# Editing a minibinder against 5-hydroxyisourate hydrolase

The target is 5-hydroxyisourate hydrolase from Basidiomycota.

Target sequence: MPPARPPQSPITCHVLDSTSGKPAPDMRIRLDRLNTTGFVLQSQGVTDNDGRCSTLLPPGTVLEVGIFKITFFTSEYFTKRGILSFYPFVEIPFEVKSAEEHYHIPCLLSPYSYTTYRGS

Starting minibinder: GKIFTFTLRLPDGDATVTMVARAPSKEEVIEVIRRQIEVAEKQEDPDMKELVRLLRRLLRRLS

Backbone model:
Amino acid sequence: MPPARPPQSPITCHVLDSTSGKPAPDMRIRLDRLNTTGFVLQSQGVTDNDGRCSTLLPPGTVLEVGIFKITFFTSEYFTKRGILSFYPFVEIPFEVKSAEEHYHIPCLLSPYSYTTYRGS
Amino acid sequence: GKIFTFTLRLPDGDATVTMVARAPSKEEVIEVIRRQIEVAEKQEDPDMKELVRLLRRLLRRLS
């Protein structure tokens, strides 16, 4: 029986750049998990030409329940493009409540704003 | 400019949209939201379709 989900990281993201009206390629991404000492690096990645990063954790990784944070290095991204922006980076914390779920984190990005969404 | 933070959480579901913007006024935030809807509507991602729905509800409340 084929798997119900694609062979990708249990945590994925998708970044759209409102200035270009297109996905945001080549953006550095960082994933951290909270423990008793603070947020600890789990993985790093870079968005592809479609503005997606689906390689943060190996496909089939069983997630630990807990609090994670995904960081989008937005100032780097805009600076390389000669665009003035306000936020040095964008951090989106989220809670993993079930190890069997896939967590997809979209980010609609402008130089001075960001929007994210978390579904059930 | 001012920092605007808007969070919309649906009572019958767990869906949450959060928007943060630095802008001179609410009117300029509304224009950012309209632009974001335009960009997101072009995507075929199911989460982007739901995000557009939530952004339209937010826009209605702000207007």
């Amino acid at each position: 029986m084929p798997p119900a989900r694609p062979p990708q990281s249990p945590i994925t993201c998708h970044v759209l750049d409102s200035t270009s009206g297109k996905p945001a390629p080549d953006m550095r991404i960082r994933l951290d998990r909270l423990n008793t000492t603070g947020f600890v690096l789990q993985s790093q990645g870079v968005t592809d030409n479609d503005g997606r990063c689906s390689t943060l954790l190996p496909p089939g990784t069983v997630l630990e329940v807990g609090i994670f944070k995904i960081t989008f290095f937005t100032s780097e991204y805009f600076t390389k493009r000669g665009i003035l922006s306000f936020y040095p980076f964008v951090e989106i914390p989220f809670e993993v409540k079930s190890a069997e779920e896939h967590y997809h984190i979209p980010c609609l990005l402008s130089p001075y704003s960001y929007t994210t969404y978390r579904g059930s | 400019g001012k920092i605007f933070t808007f969070t919309l959480r649906l009572p019958d579901g767990d869906a949450t949209v959060t928007m943060v913007a630095r802008a001179p006024s609410k009117e300029e935030v509304i224009e950012v939201i309209r632009r974001q809807i335009e960009v997101a509507e072009k995507q075929e991602d199911p989460d982007m379709k739901e995000l557009v729905r939530l952004l339209r509800r937010l826009l209605r409340r702000l207007s």

Every structure here is a model, and every effect on binding is predicted from those models rather than measured.

1. The thing to know about T16G is that it leaves predicted binding about where it is. Binder T16, on the second strand, forms a backbone-to-backbone hydrogen bond with target R118, and glycine does the same. That bond needs no side chain, which probably explains the tolerance, although binder R22 loses its packing against target Y112. The starting sequence remains the working design.

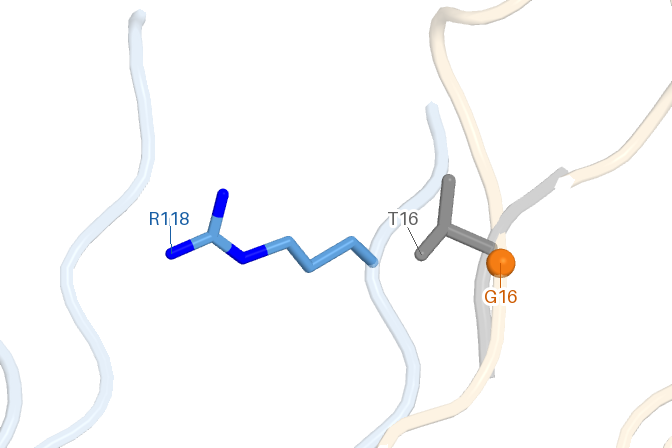
T16G near target R118, with the old side chain in gray, the new one in orange and target residues in blue. These views use one predicted model apiece and draw its polar contacts as dashes; the description keeps to bonds found in a majority of the models.

2. With A21I and Q43G, the binder is predicted to hold the target less firmly. On the second strand, isoleucine touches target S113 just as alanine does. In the loop after the first helix, glycine gives up Q43's contact with target L16. Binder V39 also loses that leucine, and binder Q36 loses its hydrogen bond to the backbone of target L108. Uncovering L16 may be costly, but the two edits cannot be separated, and neither is kept.

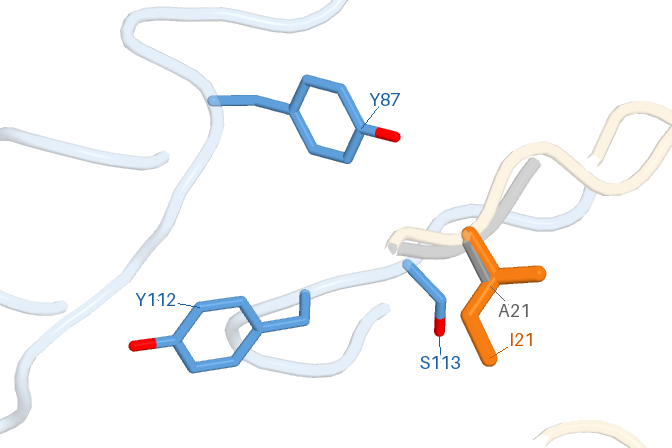
A21I with target Y87, Y112 and S113.

3. Given T18Y, the variant is expected to fall short of the working design in binding. Binder T18 pairs its backbone with target T116, whereas the tyrosine pairs with target Y114 and rests against it. The pairing slips by two residues: binder D14 takes over target R118, binder T16 moves to target T116, and binder V20 loses its bond to target Y114. The large ring seems to favor a less suitable strand alignment.

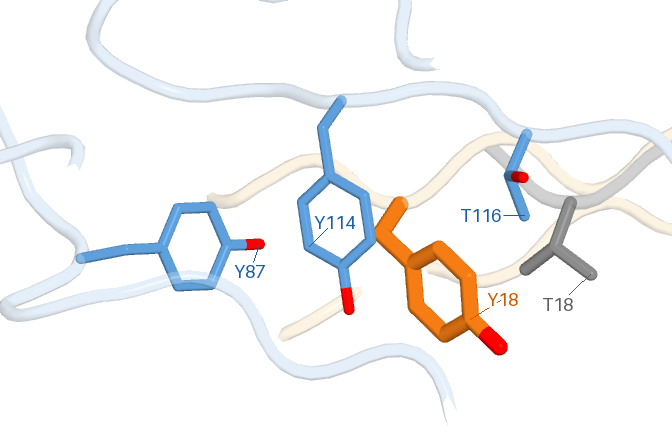
T18Y with target Y87, Y114 and T116, the old binder laid onto the new pose.

4. If the binder takes A21F, it is predicted to bind far less strongly. Binder A21 sits against target S113, in the stretch where the two backbones pair. With phenylalanine, the model finds no dependable placement for the binder, so there are no new contacts to read. A plausible explanation is that a rigid ring cannot fit where a methyl group does.

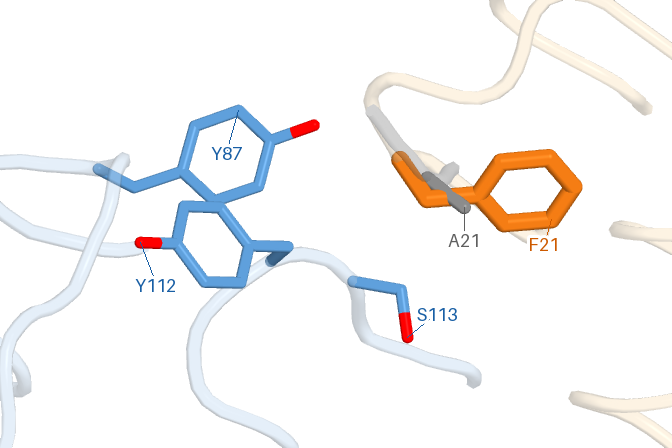
A21F with target Y87, Y112 and S113.

5. The thing to know about I3G is that it greatly weakens the predicted interaction. Binder I3, on the first strand, lies against target F86, and without its side chain the modelled arrangement becomes uncertain. Glycine removes a hydrophobic contact and also tends to destabilize strands, so the damage could be to the interface, the binder's fold or both.

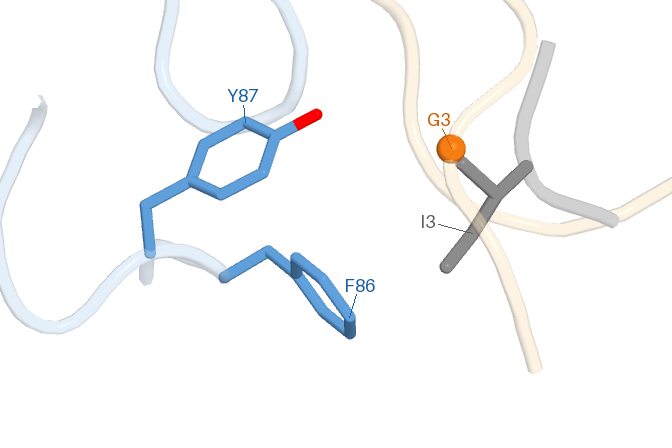
I3G with target F86 and Y87.

6. With Q36T, the binder's predicted hold on the target loosens. From the first helix, binder Q36 lies against target L108 and hydrogen bonds to both that residue's backbone and target T115. Threonine still touches both residues but bonds to neither. It is probably too short to do the job of glutamine's amide, and a new contact between binder V20 and target Y87 does not make up the difference.

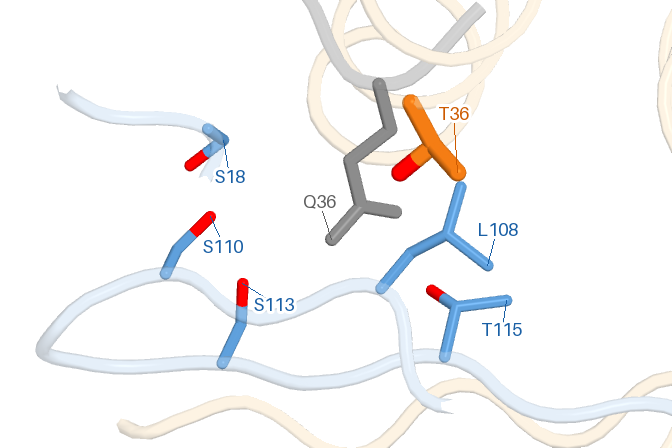
Q36T with target S18, L108, S110, S113 and T115.

7. Given A21Y, the variant is expected to bind far more weakly than the working design. As with phenylalanine, the close contact between binder A21 and target S113 gives way to a complex that cannot be modelled reliably. Adding a hydroxyl to the ring offers no rescue. Size is the likely problem, since the smaller isoleucine at least allowed a defined complex.

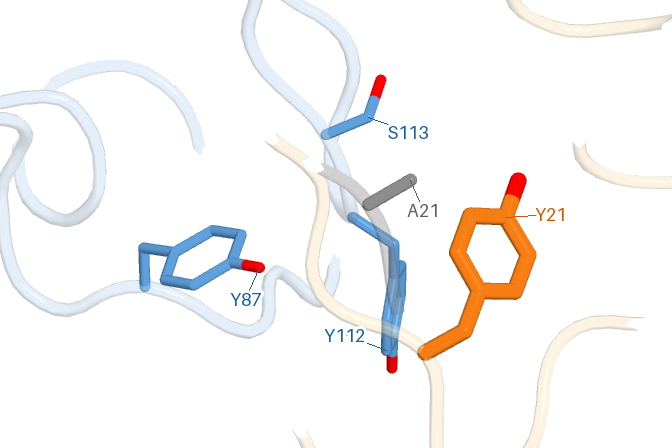
A21Y with target Y87, Y112 and S113, the variant laid onto the earlier design's pose.

8. If the binder takes K2P and L51M, it is predicted to bind far more strongly. Position 2 has no lasting contact with the target as either lysine or proline. On the second helix, binder L51 touches target L108 and Y117, and methionine keeps these while also reaching target P106, T115 and T116. Binder V20 gains a backbone hydrogen bond to target S113, and binder L55 meets target T115. A flexible, unbranched side chain appears to fill this surface better, though the proline may also contribute. Both edits enter the working design.

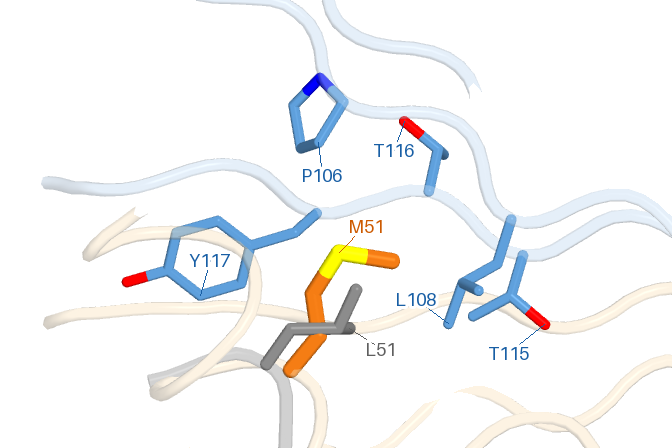
L51M with target P106, L108, T115, T116 and Y117.

9. The thing to know about A40L with M48L is that the pair sharply weakens the predicted interaction. Binder A40, on the first helix, sits against target L108, while binder M48, on the second, spreads across target H14, L16, P106 and L108. With leucine at both, no trustworthy complex emerges. Extra bulk at 40 could crowd the site, or branching at 48 could spoil the fit, and this variant cannot tell them apart.

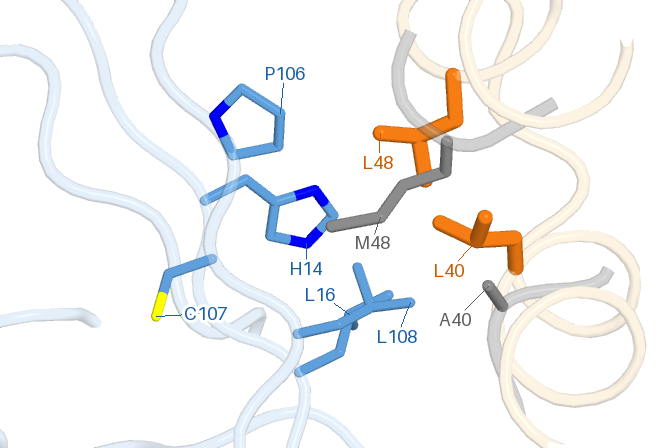
M48L and A40L with target H14, L16, P106, C107 and L108.

10. With Q36D, the binder is predicted to hold the target far less firmly. In the working design, binder Q36 hydrogen bonds to target S110, T115 and the backbone of L108. Aspartate still touches L108 but keeps only the bond to T115. The binder also shifts, with its T16 and T18 losing their pairing to target R118 and T116. Like threonine, aspartate probably lacks the reach, and it brings a charge beside a hydrophobic residue.

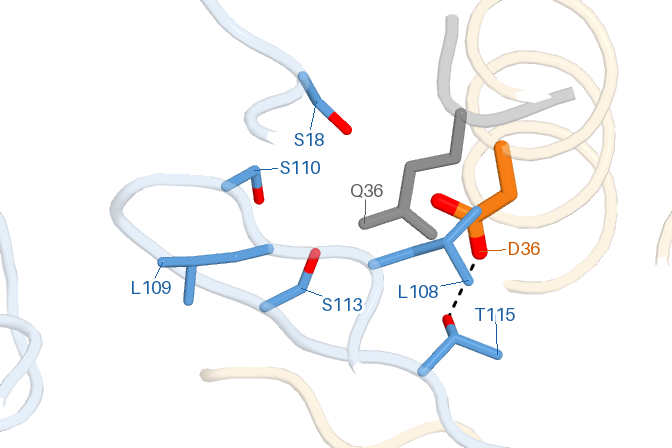
Q36D with target S18, L108, L109, S110, S113 and T115.

11. Given V17L, the variant is expected to surpass the working design in binding. On the second strand, binder V17 only grazes target T115, T116 and Y117. The longer leucine settles against T115, plausibly closing a small gap beside the paired strands. The gain comes even though binder I3 loses contact with target F86 and binder L55 with target T115. V17L joins K2P and L51M in the working design.

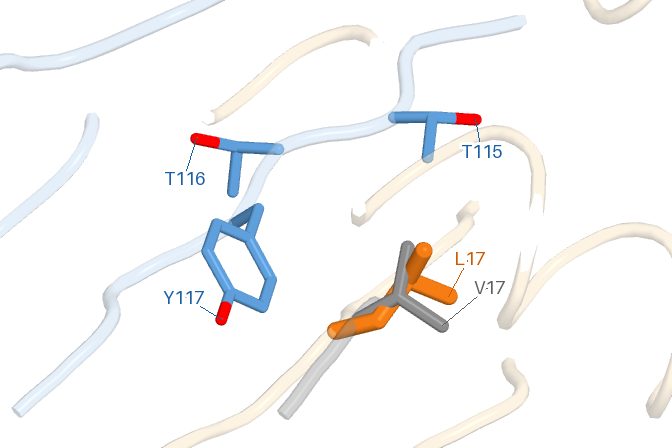
V17L with target T115, T116 and Y117.

12. If the binder takes Q36D and Q43Y, its predicted binding is far weaker. Aspartate again keeps the hydrogen bond to target T115 and drops the one to S110. Tyrosine preserves binder Q43's contact with target L16 and adds target P23, while further along the loop binder D45 trades packing on target H14 for a salt bridge with target R52. Q36D is the likelier culprit, given its earlier result alone, and the ring's wider contact does not rescue it.

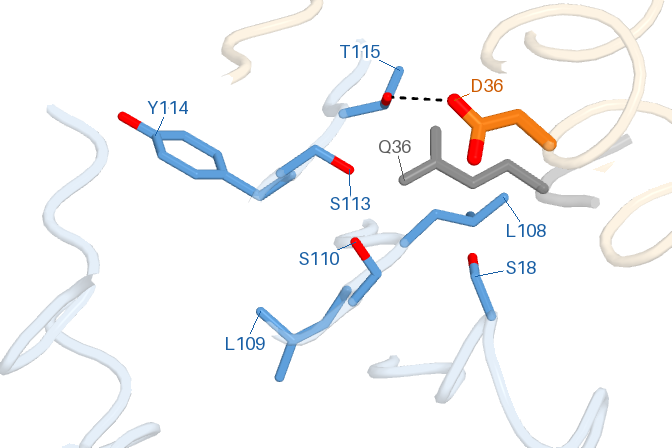
Q36D with target S18, L108, S110, S113 and T115.

13. The thing to know about L17W with V20L is that the predicted interaction becomes much weaker. Binder L17 rests on target T115, and binder V20 both pairs with and lies against target Y114. With both side chains enlarged, the binder's position is no longer well defined. Tryptophan may overfill the space that suits leucine, or leucine at 20 may disturb the pairing, but neither edit is tested alone.

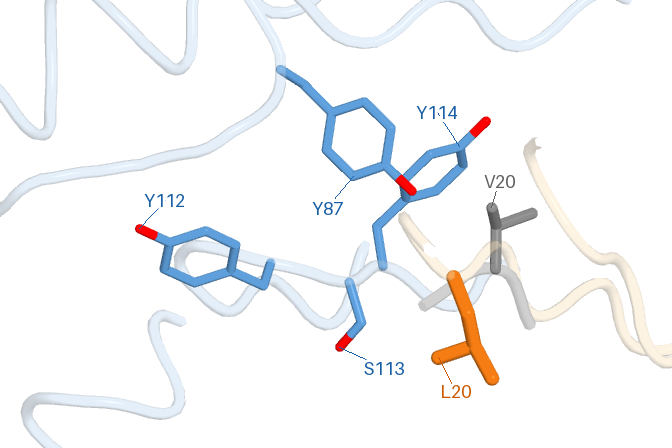
V20L with target Y87, Y112, S113 and Y114.

14. With V39S, the binder is predicted to hold the target less firmly. Binder V39, on the first helix, covers target L16, S18 and G21. Serine keeps S18 and G21 but loses L16, and binder R35, a turn away, lets go of target S18. A small polar side chain is probably a poor substitute for valine beside the target's leucine.

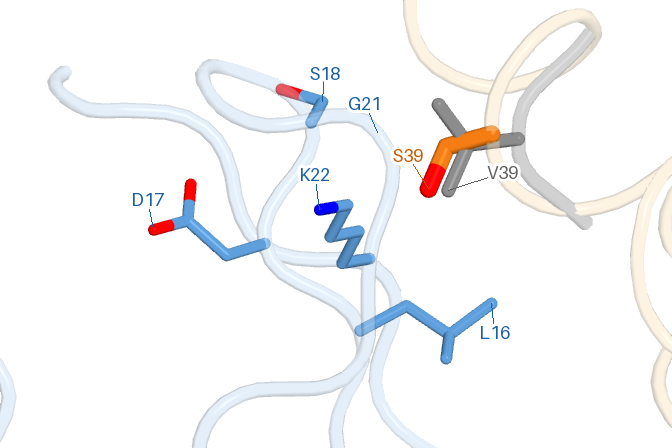
V39S with target L16, D17, S18, G21 and K22.

15. Given V20T and L55N, the variant is expected to trail the working design in binding. Threonine retains binder V20's pairing and packing with target Y114 and adds contact with target Y87, but loses the backbone hydrogen bond to target S113. On the second helix, position 55 only brushes target L108 and T115, as leucine or asparagine. Both edits make a hydrophobic position polar, so either could be responsible, perhaps partly through the binder's own core.

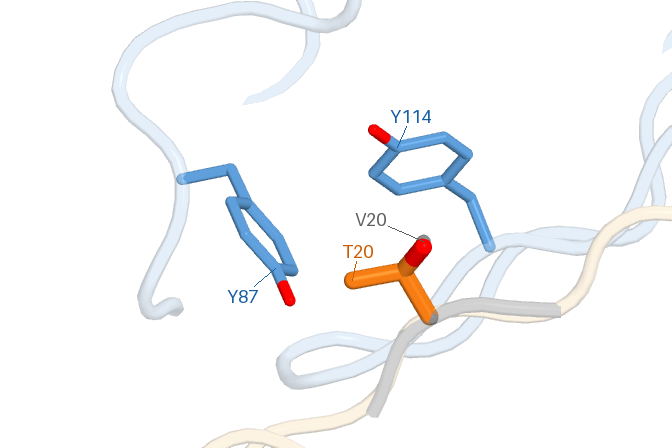
V20T with target Y87 and Y114.

16. If the binder takes Q43I, it is predicted to bind less strongly. Isoleucine touches target L16 just as glutamine does, so the visible changes lie further along the loop. Binder E44 loses its backbone hydrogen bond to target R52, while binder D45 loses packing on target H14 and a hydrogen bond to target H104, gaining a salt bridge with R52. Position 43 may help shape this loop, so touching L16 is apparently not enough.

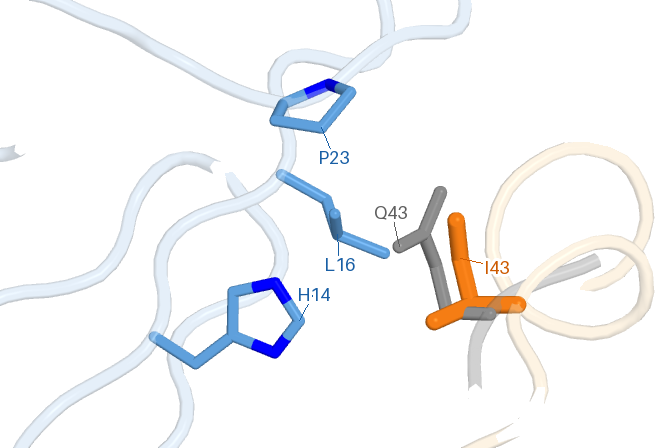
Q43I with target H14, L16 and P23.

17. The thing to know about R56K is that it greatly weakens the predicted interaction. Neither arginine nor lysine at this spot on the binder's second helix keeps any steady contact with the target, and the charge is unchanged. Elsewhere, binder D14, A15 and A40 lose target S120, Y117 and L108, respectively, while other contacts form. The contacts do not explain so large a drop.

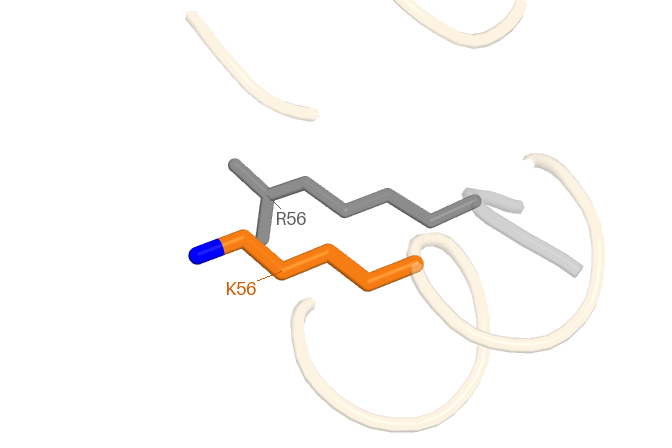
R56K, with no target residue close enough to be drawn.

18. With Q36D alone, now in a binder carrying V17L, the predicted hold on the target is far looser. Aspartate keeps binder Q36's contact with target L108 and its hydrogen bond to T115, but not the bond to S110. The binder shifts again: its T16 parts from target R118, and its P11 and D12 form backbone bonds to target S120. The repeat suggests that glutamine helps hold the whole binder in position.

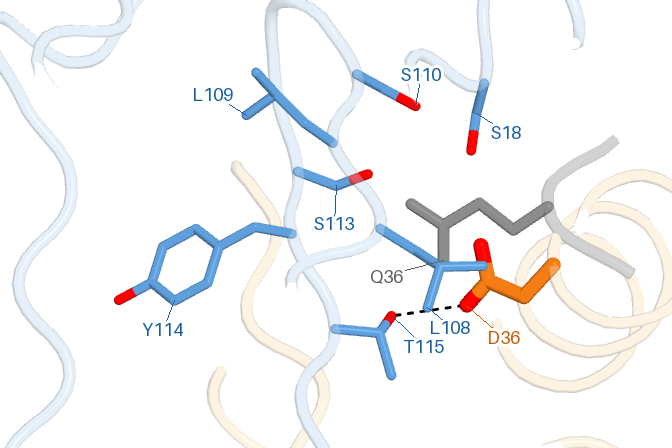
Q36D with target S18, L108, S110, S113 and T115.

The best design overall is variant 11, which carries K2P, V17L and L51M. Its complex is modelled with confidence, and it is predicted to bind far better than the starting design.

Final sequence: GPIFTFTLRLPDGDATLTMVARAPSKEEVIEVIRRQIEVAEKQEDPDMKEMVRLLRRLLRRLS

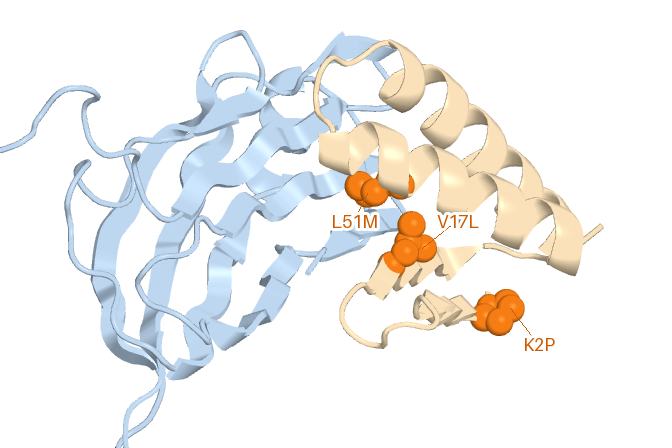
The final complex, with the target in pale blue, the binder in pale orange and the side chains that differ from the start as orange spheres.

So what does this target want? The predictions favor a binder strand whose positions 16, 18, 20 and 22 pair with the backbone of target R118, T116, Y114 and Y112. Position 16 tolerates glycine, while threonine at 18 preserves an alignment that tyrosine disrupts. Leucine suits 17, against target T115, valine is the best supported choice at 20, and 21 should stay small and free of aromatic rings.

From the helices, the predictions favor hydrophobic cover for target L16, P106, L108 and Y117. That means valine at binder position 39 and, on evidence from paired edits, alanine at 40 and flexible methionines at 48 and 51, with the last arriving alongside proline at 2. The clearest polar preference is glutamine at 36, long and neutral enough to bond with target S110 and T115. Glutamine is also favored at 43, in the loop that meets target H14, R52 and H104.

The predictions argue against shortening or charging the side chain at binder position 36, putting serine at 39 and stripping I3 to glycine. They also favor keeping binder R56, even though it makes no steady contact with the target.